Antibody Fv variants against a bacterial thioredoxin-like fold domain-containing protein

Target sequence: MKIQVAGPGCPRCKETHKNVINACAELNLAADVEYITDIAKITQLGILATPAVIVDGKVVLSGRMPTVEELKRLLQK

Starting Fv: VH: QVQLVQSGAEVKKPGASVKVSCKASGYTSDNYFLHWVRQAPGQGLEWMGRIDVLGGITKYAPRLQDRVTMTRDTSTSTVYMELSSLRSEDTAVYYCARDDYVDGESRFYWGQGTTVTVSS VL: DVVMTQSPLSLPVTLGQPASISCKSSQSLLFLKGLNLLNWFQQRPGQSPRRLIYEASKRASGVPDRFSGSGSGTDFTLKISRVEAEDVGVYYCMQELKIPYTFGQGTRLEIK

Computed backbone of the complex, before any changes:
């Protein structure tokens, strides 16, 4: 499973990344987690609002900071 | 340019509460964290907690979580920190600090500080 | 809690000479892909702190280029290439990886 967190380095984007790491740890989920800060790459992915979470190429959340519990639900689908 | 203006100095008795305000001017975005950091006389800095101003979610230092409450009023661009059950060791300068990202840069601004004195 | 340890705690420096301050954390501050969540703050006498460095090595806007940060993991350094009179104050490192966020004890820089 590949998980990407997209955002240009804002505090909410960094917090979203921490929450993804924690959610994966609580689920005992082996995931490759990447932080994308390049605006051109974020735009190429069709992301209009940050922070955004992408799971295996699909945007599952954008424009807000998710909780660890919310991410656990999203990652179990 | 963003300025943070805090409420004035307070003198309190042990067991009372204090509520300090931090008002932002110049920039109206709510997409930032506001931290509270205190400094006892002659001492270093202690992080107390933060509030995600846009979402309203708070995180507190565990040693203070039973006594501290942070709230915001987005209509006035003001954040509040309330500390209850005051003790003499709560005597400190209380700073707010804004943590945001503007024009491709991480920015971190501090208020002027609010002196809170707790004495019997 | 992540413990931040600064050395030296007192740093007398001659005007125009370099200064170096060490900060060590009890846990790695490396978050991902070379990103270390370590800040440096300066507090001049009687003033609020200001941020000098974020992400271990990035200089904050308006901070003179004589200030630089380096290090990764648990070992970090703030350098001032040539100390000026306005650099007098206390310098703090702070980690923002794990709550509670924690500061070092401070390093008091003085002109001798």
């Amino acid at each position: 499973m590949k998980i990407q967190v997209a955002g240009p380095g804002c505090p909410r984007c960094k917090e979203t990344h921490k929450n993804v790491i924690n959610a994966c740890a609580e689920l005992n989920l082996a995931a490759d987690v990447e932080y994308i800060t390049d605006i051109a790459k974020i735009t190429q992915l069709g992301i209009l609002a940050t922070p955004a979470v992408i799971v295996d190429g699909k945007v599952v959340l954008s424009g807000r900071m998710p909780t660890v519990e919310e991410l656990k639900r999203l990652l179990q689908k | 340019q963003v300025q943070l203006v805090q409420s004035g100095a307070e003198v309190k008795k042990p067991g009372a509460s204090v509520k300090v305000s931090c008002k932002a001017s110049g920039y109206t975005s709510d997409n930032y964290f506001l931290h509270w950091v205190r400094q006892a006389p002659g001492q270093g800095l202690e992080w107390m907690g933060r509030i995600d101003v846009l979402g309203g979610i708070t995180k507190y230092a565990p040693r203070l979580q039973d006594r501290v409450t942070m709230t915001r009023d987005t209509s006035t661009s003001t954040v509040y920190m309330e500390l209850s059950s005051l003790r003499s060791e709560d005597t400190a300068v209380y700073y707010c600090a804004r943590d945001d990202y503007v024009d491709g840069e991480s920015r971190f601004y501090w208020g002027q500080g609010t002196t809170v004195t707790v004495s019997s | 809690d992540v413990v931040m340890t600064q050395s030296p705690l007192s740093l007398p420096v001659t005007l125009g000479q370099p200064a170096s301050i060490s900060c060590k954390s009890s846990q790695s501050l490396l978050f991902l892909k070379g990103l270390n969540l370590l800040n440096w703050f300066q507090q001049r006498p009687g003033q609020s702190p200001r941020r000098l460095i974020y992400e271990a090595s990035k200089r904050a806007s308006g901070v003179p280029d004589r200030f630089s940060g380096s290090g990764s993991g648990t070992d970090f350094t703030l350098k001032i290439s040539r100390v000026e009179a306005e650099d007098v104050g206390v310098y703090y490192c702070m980690q923002e990886l794990k709550i509670p966020y924690t500061f070092g004890q401070g390093t008091r820089l003085e002109i001798k």

The site on this thioredoxin-like protein centres on a helical stretch from Pro11 to Ile21, which presents Arg12, Lys14, Glu15, His17 and Lys18. Around it lie the target's Pro8 to Cys10 loop, Met65 in another loop, and Val33 and Tyr35. HC and LC mark residues of the binder's heavy and light chains, numbered sequentially along each chain.

Nothing here is measured in a lab: both the structures and the effects are computed predictions. Each round starts from, and is compared with, the parent sequence, meaning the best design so far.

Round 1 changes LC Phe31, which rests against target His17, Lys18 and Ile21, to Leu. The predicted hold on the target is tighter, and this variant becomes the parent sequence. Leu keeps the same partners while nearby contacts shift. LC Leu37 and LC Tyr101 now engage target Lys18, LC Leu97 loses its backbone hydrogen bond to that lysine, and LC Glu96 gains a salt bridge to target Lys14. The smaller side chain may let the light chain settle better against the helix.

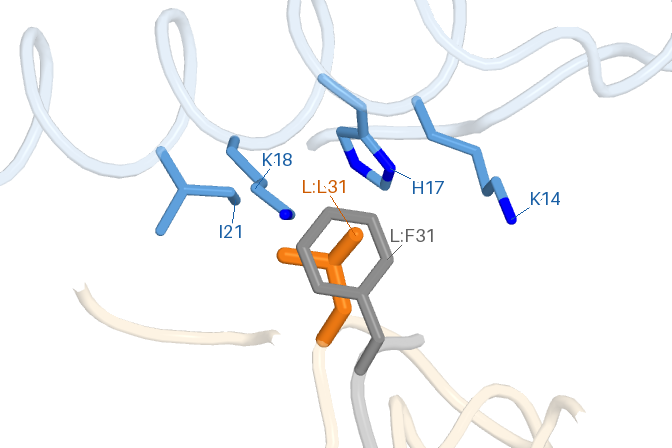
LC Phe31 to Leu, with the old side chain gray, the new one orange, and target Lys14, His17, Lys18 and Ile21 blue. Throughout, dashed lines are the polar contacts of just the one model drawn; only those that persist from model to model count as bonds in the text.

Round 2 combines HC Asn31 to Val with HC Tyr101 to Ile. The asparagine grazes target Arg12, while the tyrosine lies along target Pro8, Gly9 and Cys10 and hydrogen-bonds to the Pro8 backbone. The model reports impaired binding. Val still grazes the arginine, and Ile covers the loop but cannot form the hydrogen bond. That loss is a plausible cause, though the substitutions are not separated.

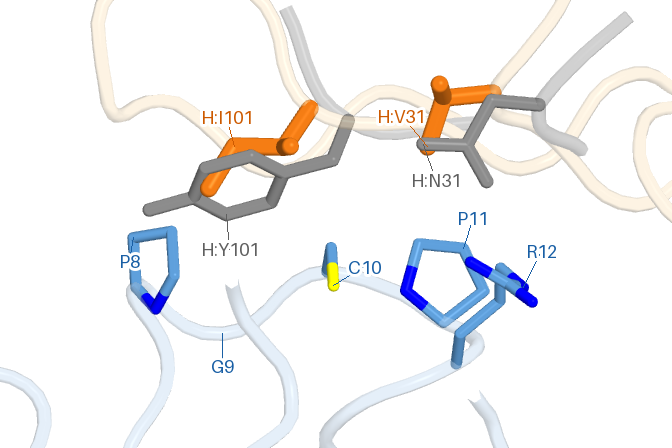
HC Tyr101 to Ile and HC Asn31 to Val, beside target Pro8 through Arg12.

Round 3 changes LC Glu96 to Asp. The glutamate forms a salt bridge with target Lys14 and a backbone hydrogen bond to target Lys18. Predicted affinity would seem to stay about where it was, and the parent sequence stands. The shorter Asp keeps only the backbone bond, suggesting that this salt bridge is dispensable.

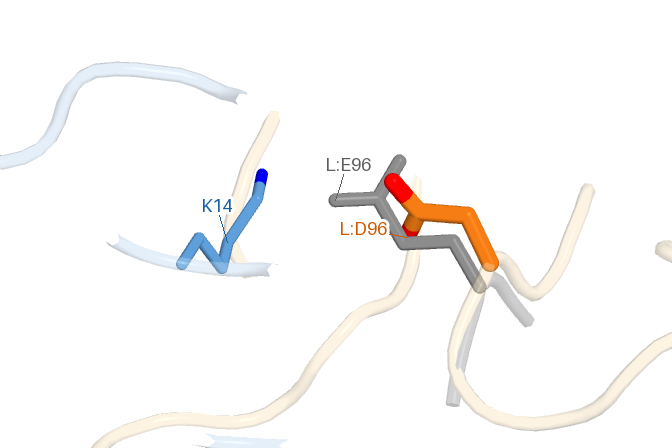
LC Glu96 to Asp, beside target Lys14.

Round 4 changes HC Phe33, nestled among target Pro11, Arg12, Glu15 and Met65, to Ile. The computed hold is far looser, and the binder can no longer be placed reliably. A broad, flat ring probably fills this space in a way that a branched side chain cannot.

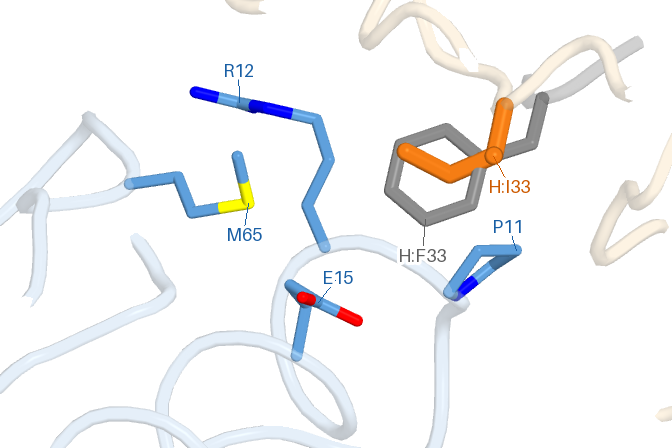
HC Phe33 to Ile, among target Pro11, Arg12, Glu15 and Met65.

Round 5 changes LC Tyr101, which hydrogen-bonds to target Lys18, to Gly. Modelled binding is impaired. Gly makes no lasting contact, and the salt bridge from LC Glu96 to target Lys14 also disappears. Since losing that bridge is tolerated in round 3, the missing tyrosine contact or a floppier loop is the likelier cause.

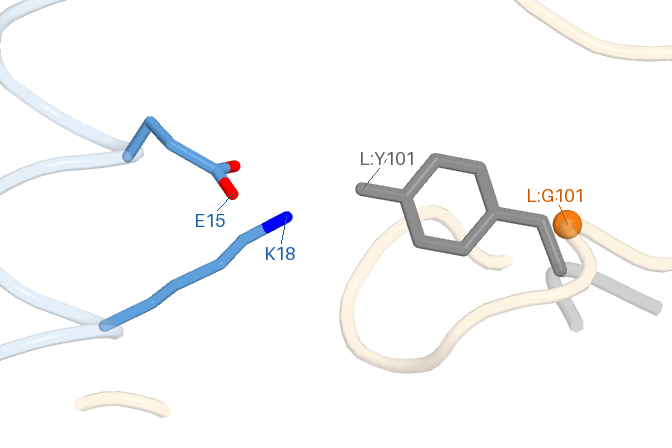
LC Tyr101 to Gly, near target Glu15 and Lys18.

Round 6 pairs LC Leu32 to Val with LC Leu97 to Tyr. The first leucine touches target His17 and Tyr35, and the second only brushes target Lys18. The pair appears to leave predicted affinity much as it was and is not kept. Val reaches only the histidine, and the new tyrosine remains at the margin. Neither substitution seems to matter much, unless their effects cancel.

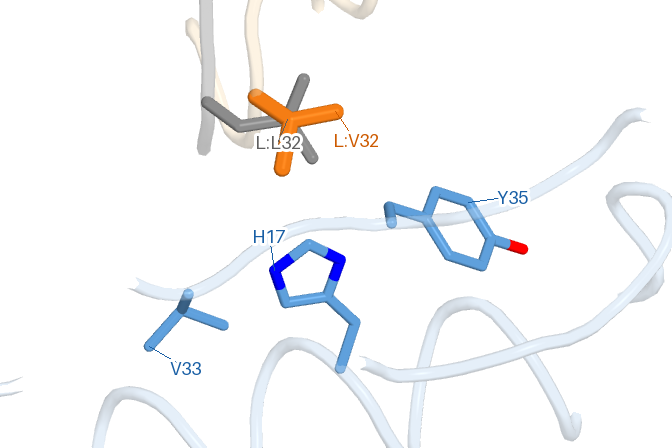
LC Leu32 to Val, near target His17, Val33 and Tyr35.

Round 7 pairs LC Leu35 to Val with LC Glu96 to Tyr. The leucine leans on target Tyr35, and the glutamate engages target Lys14 and Lys18. The predicted hold is much looser, with no dependable arrangement of the complex. A bulky, neutral ring may fit poorly beside the lysines, but the shortened leucine could also contribute.

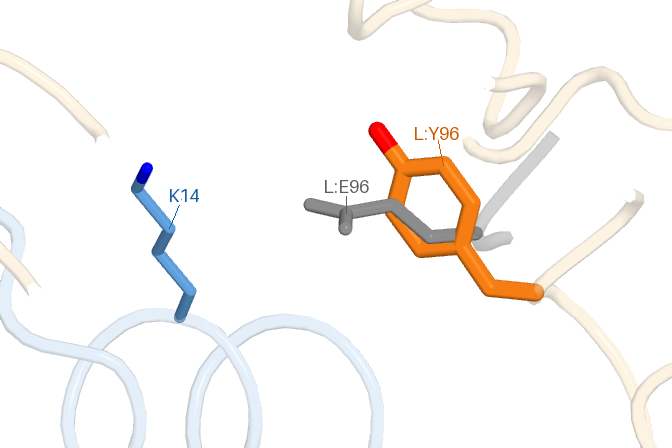
LC Glu96 to Tyr, beside target Lys14.

Round 8 changes HC Gly55, in glancing contact with target Arg12, to Ser. The model gives essentially unaltered binding, so Gly stays. Ser finds no steady partner. Packing also lapses between HC Asp52 and target Met65, HC Leu54 and target Arg12, and LC Leu37 and target Lys18, which suggests that these contacts are secondary.

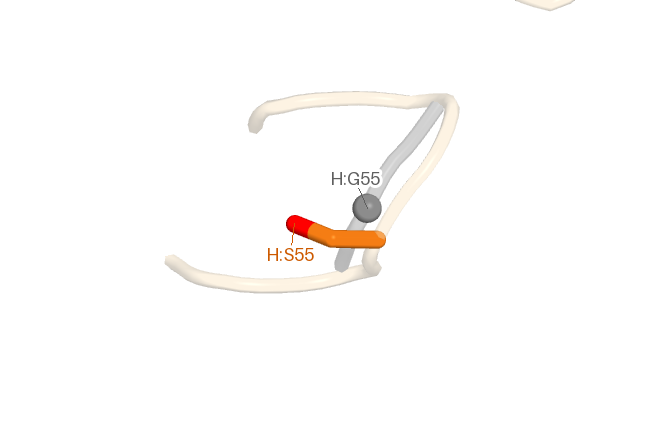
HC Gly55 to Ser, with no target residue near enough to draw.

Round 9 combines HC Asp100 to Ser with LC Tyr101 to Arg. The aspartate skims target Pro11, and the tyrosine hydrogen-bonds to target Lys18. Expected affinity comes out far lower, and the binder's position is uncertain. Arg would bring a positive charge toward the lysine, a likely penalty, although the share due to Ser is unknown.

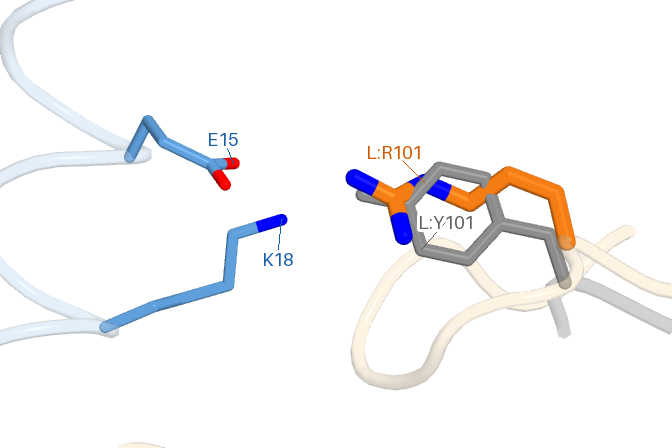
LC Tyr101 to Arg, near target Glu15 and Lys18.

Round 10 changes HC Asp52 to Arg. The aspartate forms a salt bridge with target Arg12 and touches target Met65. The modelled hold is far looser, and no trustworthy binding geometry emerges. Reversing the charge with a longer side chain probably trades attraction for repulsion and crowding.

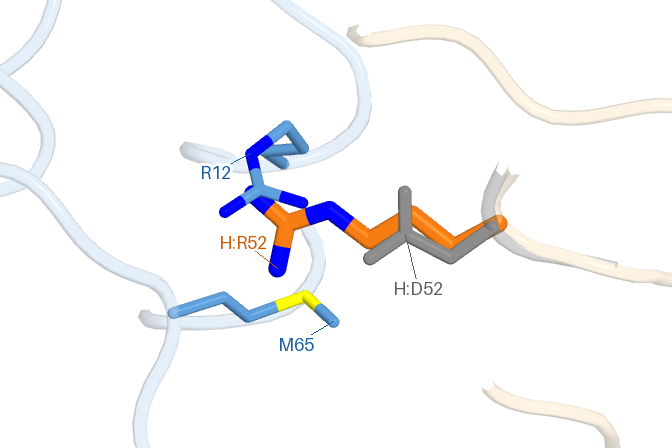
HC Asp52 to Arg, laid onto the earlier design's pose, with target Arg12 and Met65.

Round 11 changes HC Tyr101, which covers target Pro8 to Cys10 and bonds to that loop's backbone, to Asp. The prediction is impaired binding, with a complex too uncertain to assign contacts. A short carboxylate presumably replaces neither the ring's surface nor the hydroxyl's ability to donate a hydrogen bond.

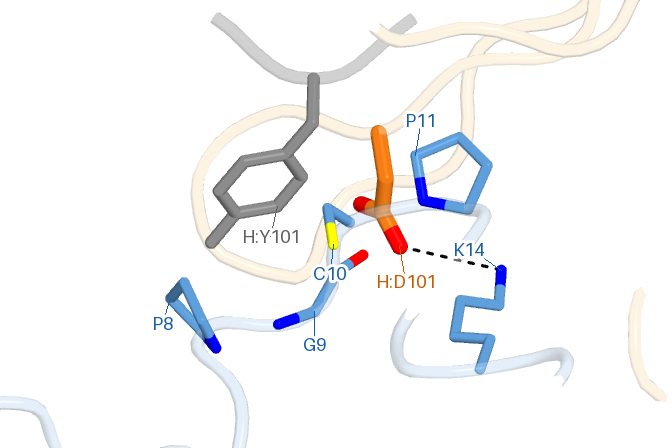
HC Tyr101 to Asp, near target Pro8 through Pro11 and Lys14.

Round 12 pairs HC Asp99 to Pro with LC Leu97 to Arg. The aspartate sits against target Pro11, and the leucine just reaches target Lys18. This would seem to leave computed affinity far lower, and the model cannot settle on a placement. Pro may distort the HC CDR3 loop, Arg may repel the lysine, or both.

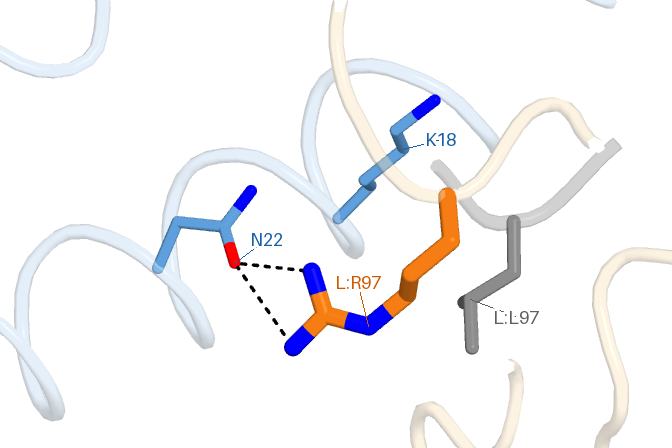
LC Leu97 to Arg, near target Lys18 and Asn22.

Round 13 changes HC Leu54, which lies against target Arg12, to Asp. The predicted hold is neither clearly tighter nor looser, so Leu stays. Asp hardly reaches the arginine, which instead gains hydrogen bonds from HC Asn31 and the HC Asp30 backbone. These may offset the lost packing, including that of HC Asp52 against target Met65.

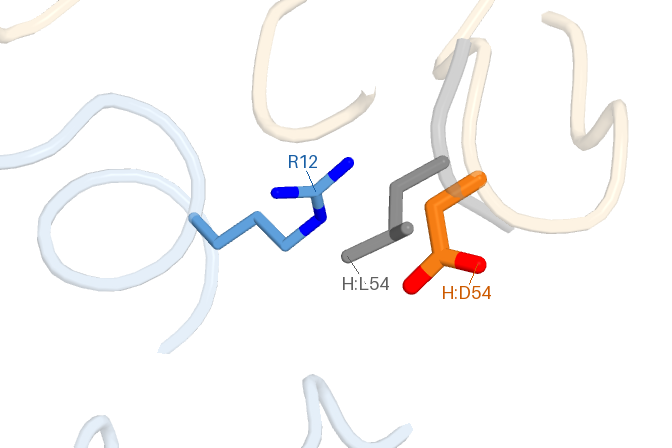
HC Leu54 to Asp, beside target Arg12.

Round 14 combines HC Ile57 to Glu with HC Asp100 to Glu. The isoleucine has no consistent target contact, and the aspartate skims target Pro11. The model reports improved binding, and both substitutions enter the parent sequence. HC Glu57 now brushes target Met65, while HC Glu100 still only skims the proline. Such faint contacts do not explain the gain, and neither substitution can be credited alone.

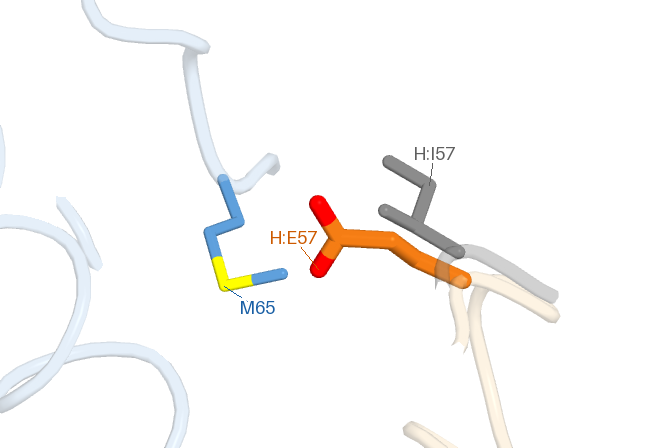
HC Ile57 to Glu, beside target Met65.

Round 15 changes LC Leu32, now resting against target His17, Ile21 and Val33, to Gln. Predicted affinity comes out far higher, and the variant becomes the parent sequence. Gln stays against target His17 and hydrogen-bonds both to it and to the backbone of target Val33, while LC Leu35 loses contact with target Tyr35. An amide can both donate and accept hydrogen bonds, and bridging the target's helix and strand in this way likely accounts for the gain.

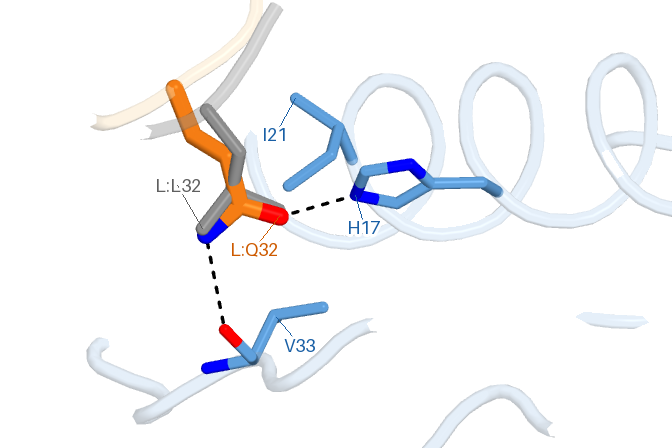
LC Leu32 to Gln, among target His17, Ile21 and Val33.

Round 16 changes LC Gln32, with its hydrogen bonds to target His17 and Val33, to Phe. The computed hold is far looser. Phe touches target His17 and Tyr35 but makes neither bond, and LC Leu37 slips off target Lys18. This supports the idea that polar bonding matters more here than hydrophobic bulk.

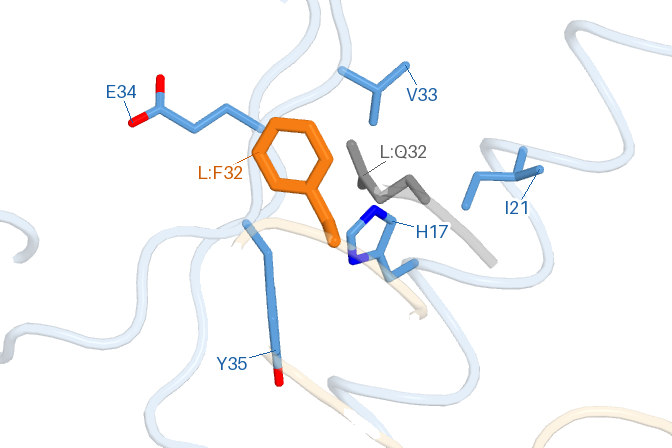
LC Gln32 to Phe, near target His17, Ile21 and Val33 through Tyr35.

Round 17 changes HC Asn31, which grazes target Arg12, to Gln. Modelled binding is about the same, and Asn stays. Gln makes no stable target contact, consistent with a position at the rim of the interface.

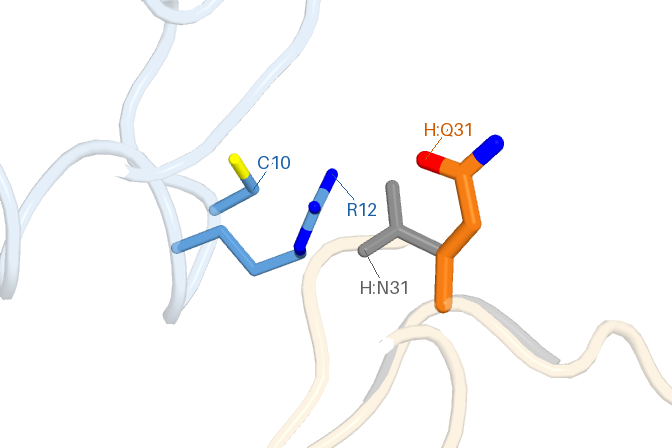
HC Asn31 to Gln, near target Cys10 and Arg12.

The best design overall is the round 15 variant, carrying LC Phe31 to Leu, LC Leu32 to Gln, HC Ile57 to Glu and HC Asp100 to Glu. Its interface is confidently modelled, and its predicted binding is far better than that of the starting Fv.

Final Fv: VH: QVQLVQSGAEVKKPGASVKVSCKASGYTSDNYFLHWVRQAPGQGLEWMGRIDVLGGETKYAPRLQDRVTMTRDTSTSTVYMELSSLRSEDTAVYYCARDEYVDGESRFYWGQGTTVTVSS VL: DVVMTQSPLSLPVTLGQPASISCKSSQSLLLQKGLNLLNWFQQRPGQSPRRLIYEASKRASGVPDRFSGSGSGTDFTLKISRVEAEDVGVYYCMQELKIPYTFGQGTRLEIK

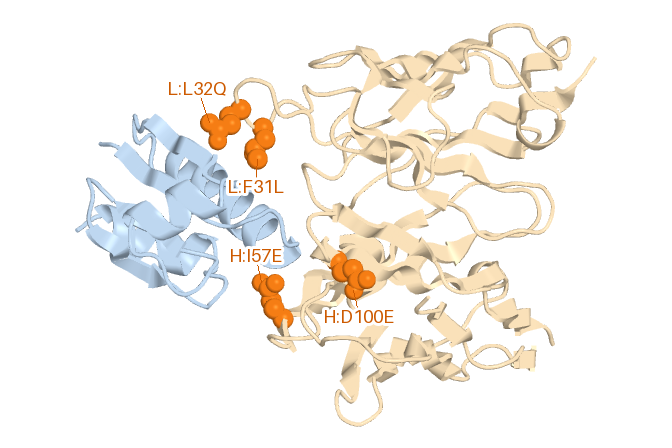
The whole final complex, with the target pale blue, the binder pale orange, and side chains that differ from the start as orange spheres.

On the heavy chain, the predictions favor aromatic rings near the start of the target helix: HC Phe33 among target Pro11, Arg12, Glu15 and Met65, and HC Tyr101 along the target's Pro8 loop. They also favor an acid at HC position 52, facing target Arg12. In the final model HC Arg50 pairs with target Glu15 and HC Asp99 with target Lys14, though no round isolates either. Glutamates at HC positions 57 and 100 are supported only as a pair.

On the light chain, the predictions favor Leu over Phe at position 31 against the helix, Gln at 32 to bond with target His17 and the Val33 backbone, and Tyr at 101 to meet target Lys18. HC positions 31, 54 and 55 tolerate the single substitutions tried, and LC position 96 accepts a shorter acid. The predictions argue against replacing HC Phe33 or either chain's Tyr101 with smaller side chains, against hydrophobic residues at LC position 32, and against positive charge facing target Arg12 or, less certainly, target Lys18.